Scientist: The target is thioredoxin from Eubacteriales, a small redox protein, and the binder is a 64-residue minibinder.
Target sequence: MAELKITKNNFEAEVVRSELPVLLDFWAPWCAPCRMLSPVVEQIAGEYEGKAKVGKVNVDEEQELAAAFGVSSIPMVVVVKAGKVQAASVGFQPKAQLAAMLEKEI
Starting design: MLKLIFYVIFKGELIMVFEYDGVELRHRVPVSEIEDVDNDYEDVKEFFREHREEFRELIRKLRQ

The predicted pose of the binder on its target:
């Protein structure tokens, strides 16, 4: 399953009600480190297909989601399971670290 | 009508975004203050329904 575009309108169905853990990448087009992280997040989405979901939240378009997650700096990555944030990281992180965060919830 | 748009539990708080009459509000409640709201989606939906008049009133006050 490819990366999901997450909005306030699909958050409940795709994230809260997900039977799998969900890694969310909070990003914006103007954010250079976010663009550097994007291929890493894409690799994780491919590698964990069927075991976890990966979603992207554009903070320019989704201000209420960003506010609810307390996003003050991007990129920010969270792992959500059963409607609860299990882990969060701010700033660029290598693939191994993001994958480890996600694997704890599989 | 009152509608829960989404919720998330983060750092011990239940964070809800809900709408009434076209007005959205983000509201936070410490999970410790809510009995039986844990990682269960249905518990959160029930909590929201049980307190619907309180949430409508919060939005009405914003419009004043």
């Amino acid at each position: 399953m490819a990366e999901l575009k997450i909005t306030k309108n699909n958050f409940e169905a795709e994230v809260v009600r997900s039977e799998l853990p969900v890694l969310l990448d909070f990003w914006a087009p103007w954010c250079a480190p976010c663009r550097m992280l994007s291929p890493v997040v894409e690799q994780i989405a491919g590698e964990y297909e069927g075991k976890a979901k990966v979603g992207k939240v554009n903070v320019d378009e989704e201000q209420e989601l960003a506010a609810a997650f307390g996003v003050s700096s991007i990129p920010m990555v969270v792992v959500v399971k059963a409607g609860k944030v299990q882990a969060a990281s701010v700033g660029f992180q290598p693939k191994a670290q993001l994958a480890a965060m996600l694997e704890k919830e599989i | 009508m009152l509608k829960l748009i989404f919720y998330v539990i983060f750092k011990g708080e239940l964070i809800m975004v809900f709408e009434y009459d076209g007005v959205e509000l983000r509201h936070r409640v410490p999970v410790s203050e809510i009995e039986d709201v844990d990682n269960d989606y249905e518990d959160v939906k029930e909590f929201f329904r049980e307190h619907r008049e309180e949430f409508r009133e919060l939005i009405r006050k914003l419009r004043q």
Where is the site?

Colleague: It spans the target's helical residues Phe11, Glu12, Val16, Arg17, Glu64, Leu65, Ala67, Ala68 and Phe69, strand residues Lys84 and Val85, and loop residues Lys8 and Gly83. Every structure and outcome here is computed, not measured.

Scientist: Good or bad for binding: serine in place of the binder's Val8, with tryptophan for Asn39?

Colleague: Very bad, by prediction. Val8, on the first strand, rests against target Phe69, and loop residue Asn39 against target Lys84. The mutant has no reliable pose, so its contacts are unknown, but polar serine probably suits an aromatic neighbour poorly.

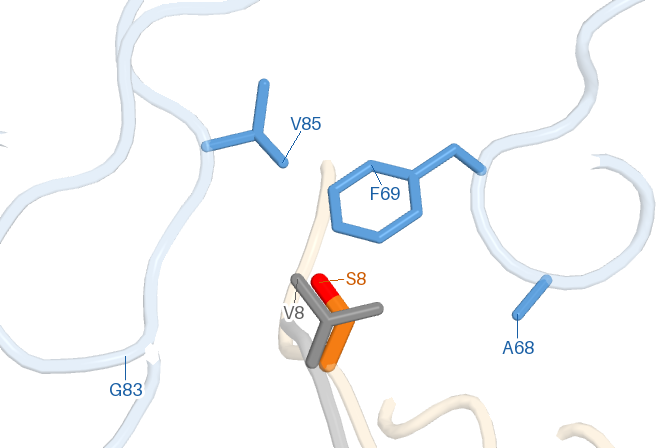
Serine replacing Val8 near target Phe69 and Val85, with the old side chain gray, the new one orange and target residues blue. In every panel, a dashed line is a polar contact in that particular model; the text follows the consensus of the predictions, so the two can differ.

Scientist: Is tryptophan in place of both Phe6 and Arg26 deleterious?

Colleague: Yes, severely, in the prediction. First-strand Phe6 nestles among target Lys8, Phe11, Leu65 and Ala68, while third-strand Arg26 forms a salt bridge with target Glu64. Two bulky rings may crowd the interface.

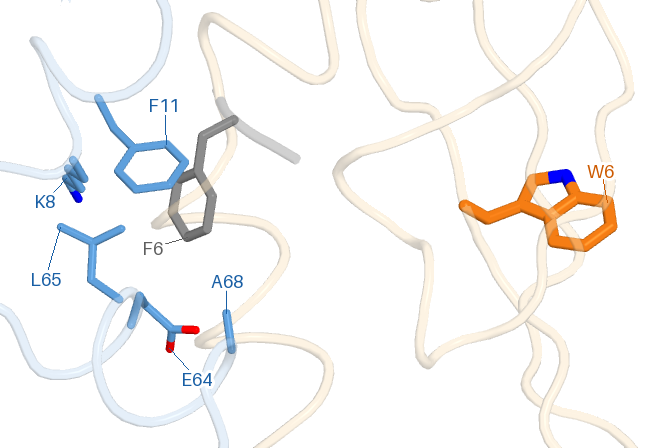
Tryptophan replacing Phe6, overlaid on the earlier pose near target Phe11 and Leu65.

Scientist: Does leucine in place of Phe6, with methionine for Phe10, strengthen binding?

Colleague: No, predicted binding gets much weaker. Phe10, also on the first strand, covers target Phe69 and Val85. Both replacements remain hydrophobic, so shape may matter too.

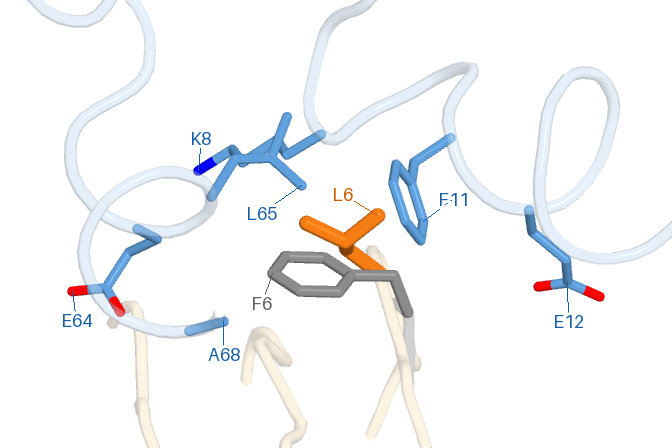
Leucine replacing Phe6, overlaid on the earlier pose near target Phe11 and Leu65.

Scientist: Good or bad: arginine in place of Phe6, with tyrosine for Ile9?

Colleague: Predicted to be very bad. Ile9 makes backbone hydrogen bonds with target Gly83 and Val85 and leans on target Lys84. Tyrosine could keep those bonds, but arginine would bring charge into a largely nonpolar pocket.

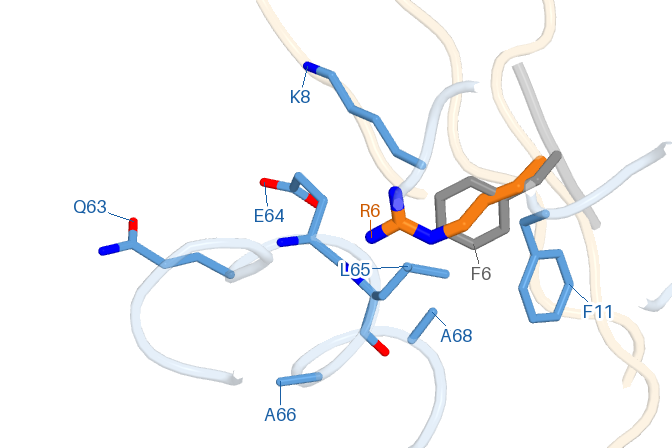
Arginine replacing Phe6, overlaid on the earlier pose near target Lys8 and Phe11.

Scientist: Is alanine in place of Ile5, with glutamate for Ile15, harmful?

Colleague: Yes, the predicted loss is large. Ile5 touches target Lys8, and second-strand Ile15 meets target Ala68. Alanine has less reach, and glutamate probably fits badly against a methyl group.

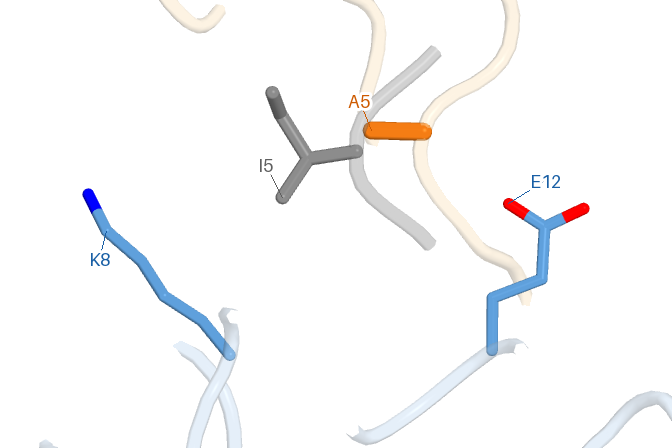
Alanine replacing Ile5 near target Lys8 and Glu12.

Scientist: Does binding strengthen with serine in place of Asn39, glutamine for Tyr41 and methionine for Lys45?

Colleague: No, it is expected to weaken sharply. On the binder's helix, Tyr41 lies against target Glu12, Val16 and Arg17, hydrogen bonding to Glu12, which also pairs with binder Lys45. Losing the broad ring may hurt, though no change is isolated.

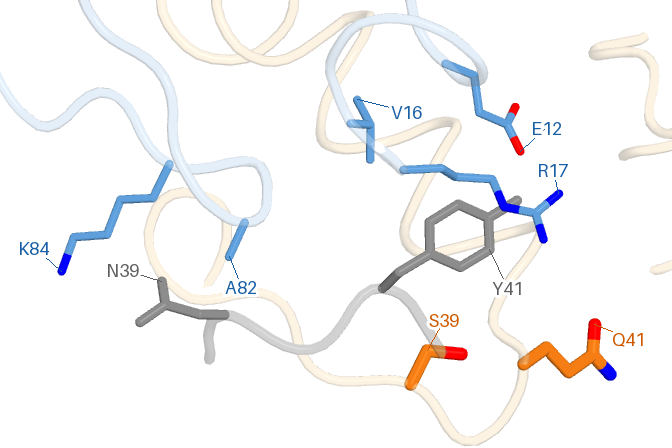
Glutamine replacing Tyr41 and serine replacing Asn39, overlaid on the earlier pose near target Glu12, Arg17 and Lys84.

Scientist: Good or bad: threonine in place of Tyr7, proline for Val8 and lysine for Glu24?

Colleague: Very bad, as modelled. Tyr7 contacts target Val16, and third-strand Glu24 pairs with target Lys8, though it also lies near target Glu64. Lysine would swap that attraction and repulsion, while proline probably distorts the first strand.

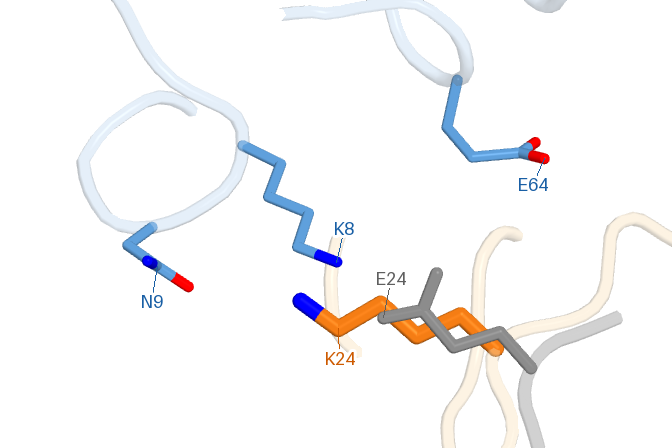
Lysine replacing Glu24, overlaid on the earlier pose near target Lys8 and Glu64.

Scientist: Is leucine in place of both Phe10 and Lys45 deleterious?

Colleague: Yes, strongly, by prediction. Leucine may fit target Phe69 and Val85 less well, and it cannot pair with target Glu12. With no dependable pose, the cause stays open.

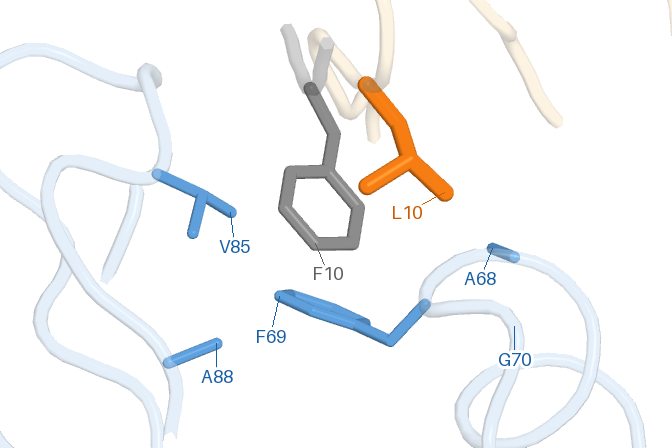
Leucine replacing Phe10, overlaid on the earlier pose near target Phe69 and Val85.

Scientist: Does glycine in place of Phe6, with glutamine for Arg28, strengthen binding?

Colleague: No, computed binding falls steeply. Third-strand Arg28 donates a hydrogen bond to the backbone of target Ala67, which glutamine might not reach. Glycine presumably empties the Phe6 pocket and loosens the strand.

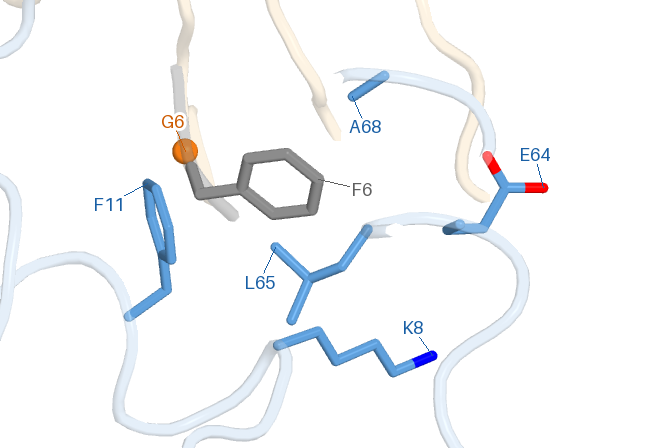
Glycine replacing Phe6, overlaid on the earlier pose near target Phe11 and Leu65.

Scientist: Good or bad: aspartate in place of Tyr7, with asparagine for Tyr41?

Colleague: The prediction is very bad. Both rings rest on target Val16, and short polar side chains would likely leave it uncovered.

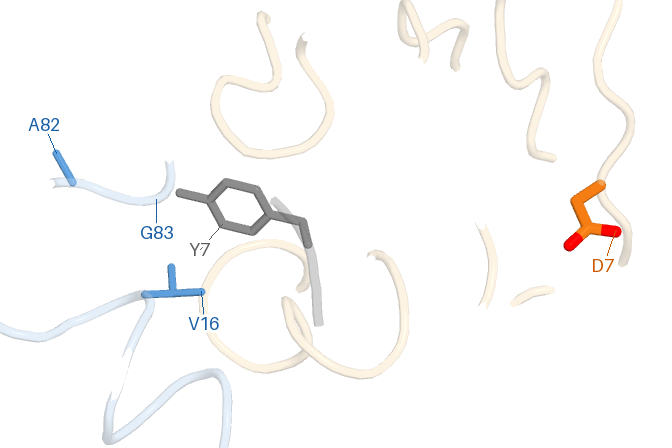
Aspartate replacing Tyr7, overlaid on the earlier pose near target Val16.

Scientist: Is leucine in place of Ile5, with arginine for Phe6, harmful?

Colleague: Yes, heavily, in the prediction. Leucine is a mild change beside target Lys8. Arginine has now fared badly with two different partners, suggesting the pocket dislikes charge.

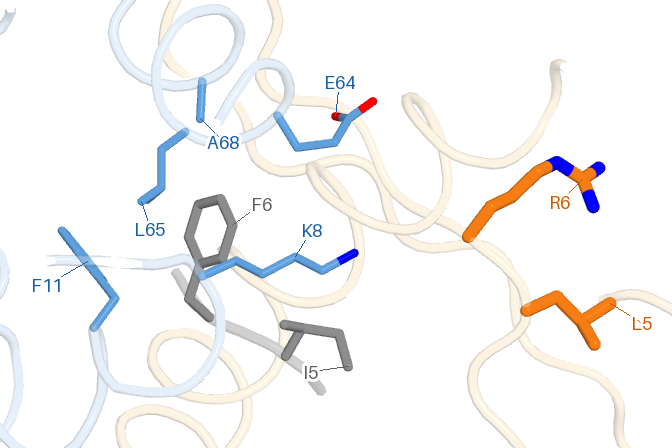
Arginine replacing Phe6 and leucine replacing Ile5, overlaid on the earlier pose near target Lys8 and Phe11.

Scientist: Does tryptophan in place of Phe6, with leucine for Phe10, strengthen binding?

Colleague: No, modelled binding is far weaker. One ring grows beside target Phe11 and another disappears beside target Phe69. Either could spoil the fit.

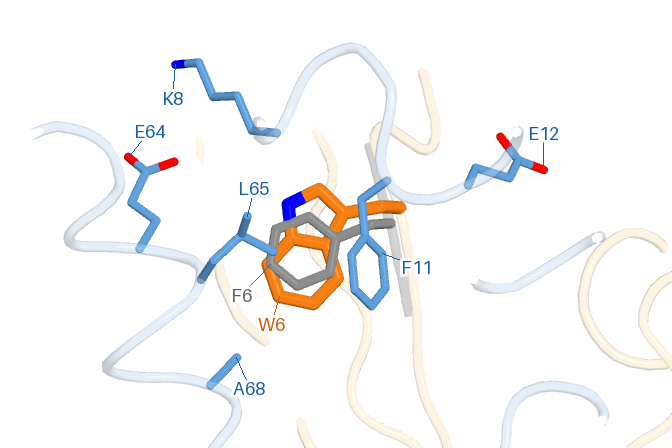
Tryptophan replacing Phe6 near target Phe11, Leu65 and Ala68.

Scientist: Good or bad: leucine in place of Ile5, with valine for Ile9?

Colleague: Very bad, by prediction, with no convincing pose. The original contacts with target Lys8 and Lys84 don't explain so large an effect from such conservative changes.

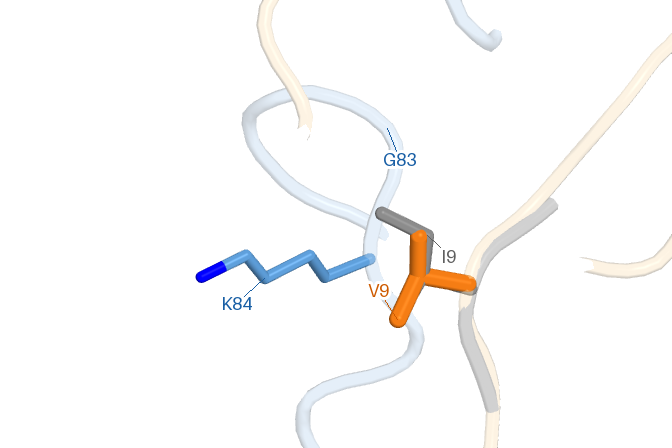
Valine replacing Ile9 near target Gly83 and Lys84.

Scientist: Is serine in place of Phe10, with tyrosine for Val17 and phenylalanine for Arg28, deleterious?

Colleague: Yes, the expected drop is large. Serine offers target Phe69 little nonpolar surface, and phenylalanine cannot make the hydrogen bond to target Ala67. Second-strand Val17 only grazes target Glu64, so tyrosine's role is unclear.

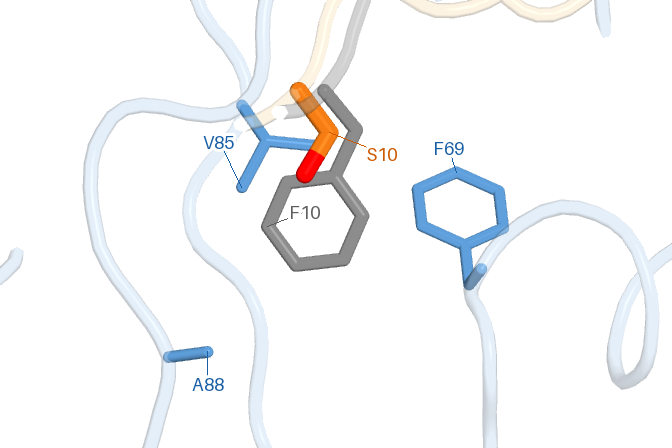
Serine replacing Phe10 near target Phe69 and Val85.

Scientist: Does isoleucine in place of Phe10, with arginine for Lys11, strengthen binding?

Colleague: Yes, it strengthens predicted binding, and both changes enter the best design so far. Ile10 keeps the contacts with target Phe69 and Val85, while loop position 11 has no steady target contact either way. Binder Phe6 now reaches target Glu64, and Asp38 gains a backbone hydrogen bond to target Lys84, although Arg28 loses its bond. Isoleucine branches near the backbone, which may suit a strand better than leucine or methionine, but its contribution isn't isolated.

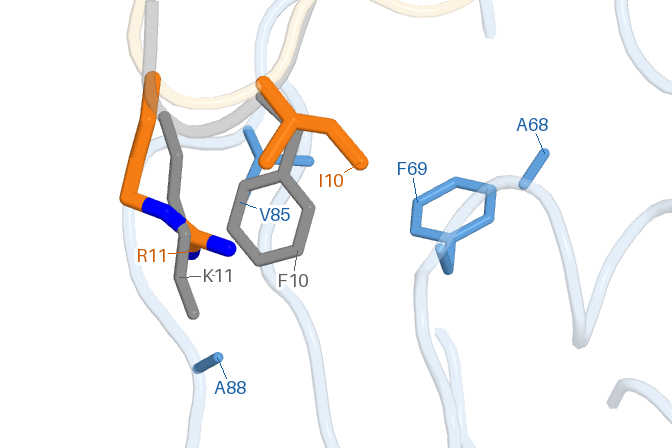
Isoleucine replacing Phe10 and arginine replacing Lys11, with target Phe69 and Val85.

Scientist: Building on that, good or bad: leucine in place of Met16, with glutamine for Lys45?

Colleague: Good, by prediction, so both are kept. Second-strand position 16 has no lasting target contact, and Gln45 merely brushes target Glu12. The salt bridge seems dispensable, but the contacts don't explain the gain.

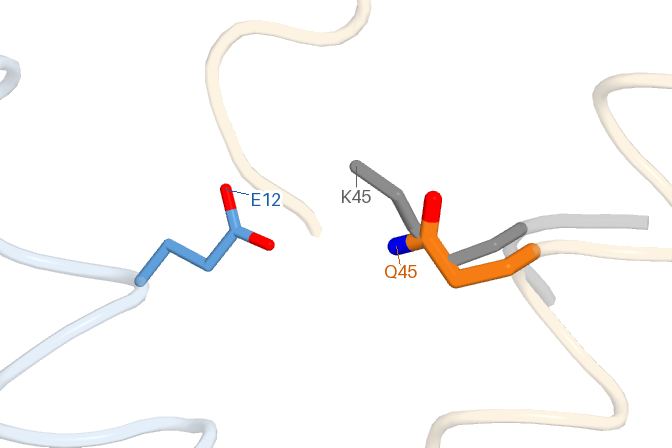
Glutamine replacing Lys45 near target Glu12.

Scientist: Is leucine in place of Val17, with glycine for Tyr20, deleterious?

Colleague: Yes, it is predicted to be far worse than the best design so far, which stays. Leu17 lies against target Glu64, as Val17 now does, and position 20 has no steady target contact. Glycine may destabilize the binder's second strand.

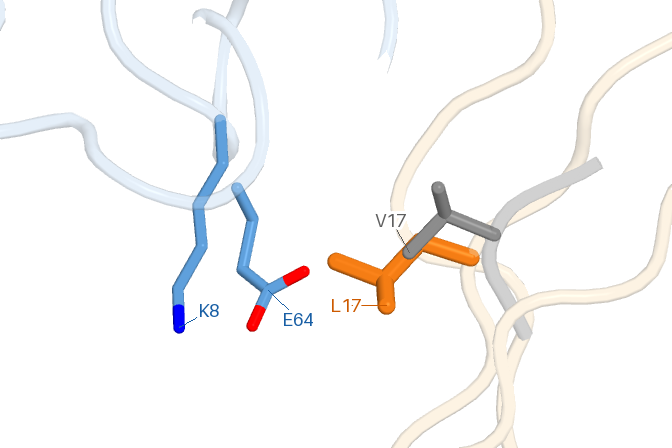
Leucine replacing Val17 near target Lys8 and Glu64.

Scientist: Does leucine in place of Val17, Arg26 and Arg63 strengthen binding?

Colleague: Yes, predicted binding improves, and all three are kept. Leu17 reaches target Lys8 as well as Glu64. Leu26 gives up the salt bridge but still covers target Ala67 and Ala68, plausibly a good nonpolar match. Helix position 63 makes no steady target contact. Arg28 regains its hydrogen bond, while Ile5 loses target Lys8 and Phe6 loses target Glu64. The credit can't be divided, but Leu17 looks tolerated, pointing to glycine in the previous mutant.

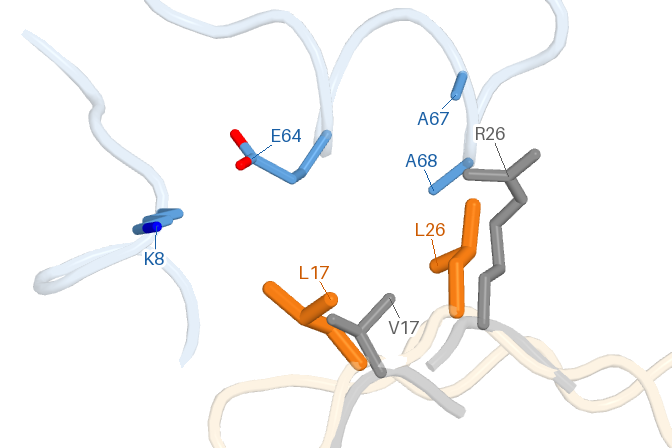
Leucine replacing Arg26 and Val17 near target Lys8, Glu64, Ala67 and Ala68.

Scientist: Which design is best overall?

Colleague: That last mutant, predicted to bind far better than the start, with a confidently modelled interface. It carries Ile10, Arg11, Leu16, Leu17, Leu26, Gln45 and Leu63.
Final design: MLKLIFYVIIRGELILLFEYDGVELLHRVPVSEIEDVDNDYEDVQEFFREHREEFRELIRKLLQ

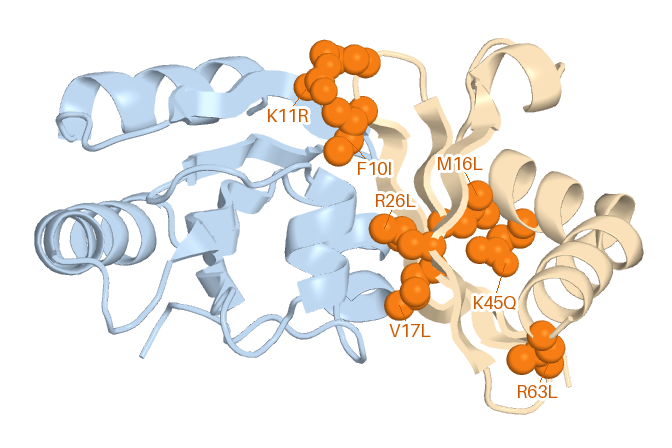
The final complex, with the target pale blue, the binder pale orange and side chains differing from the start as orange spheres.

Scientist: What does this target want from a binder?

Colleague: The predictions favor a hydrophobic first strand: Phe6 in the pocket by target Phe11 and Leu65, Val8 and Ile10 against target Phe69, and Ile9 pairing its backbone with target Gly83 and Val85. Binder Tyr7 and Tyr41 cover target Val16, while Ile15 and Leu26 cover target Ala68. At the edges, Leu17 and Glu24 meet target Lys8, and Arg28 bonds to target Ala67. Salt bridges from binder positions 26 and 45 appear optional.

Since every change comes in combination, the warnings are tentative. The predictions argue against replacing Phe6, shrinking the two interface tyrosines, putting polar groups on the nonpolar patch, and adding glycine or proline to the strands.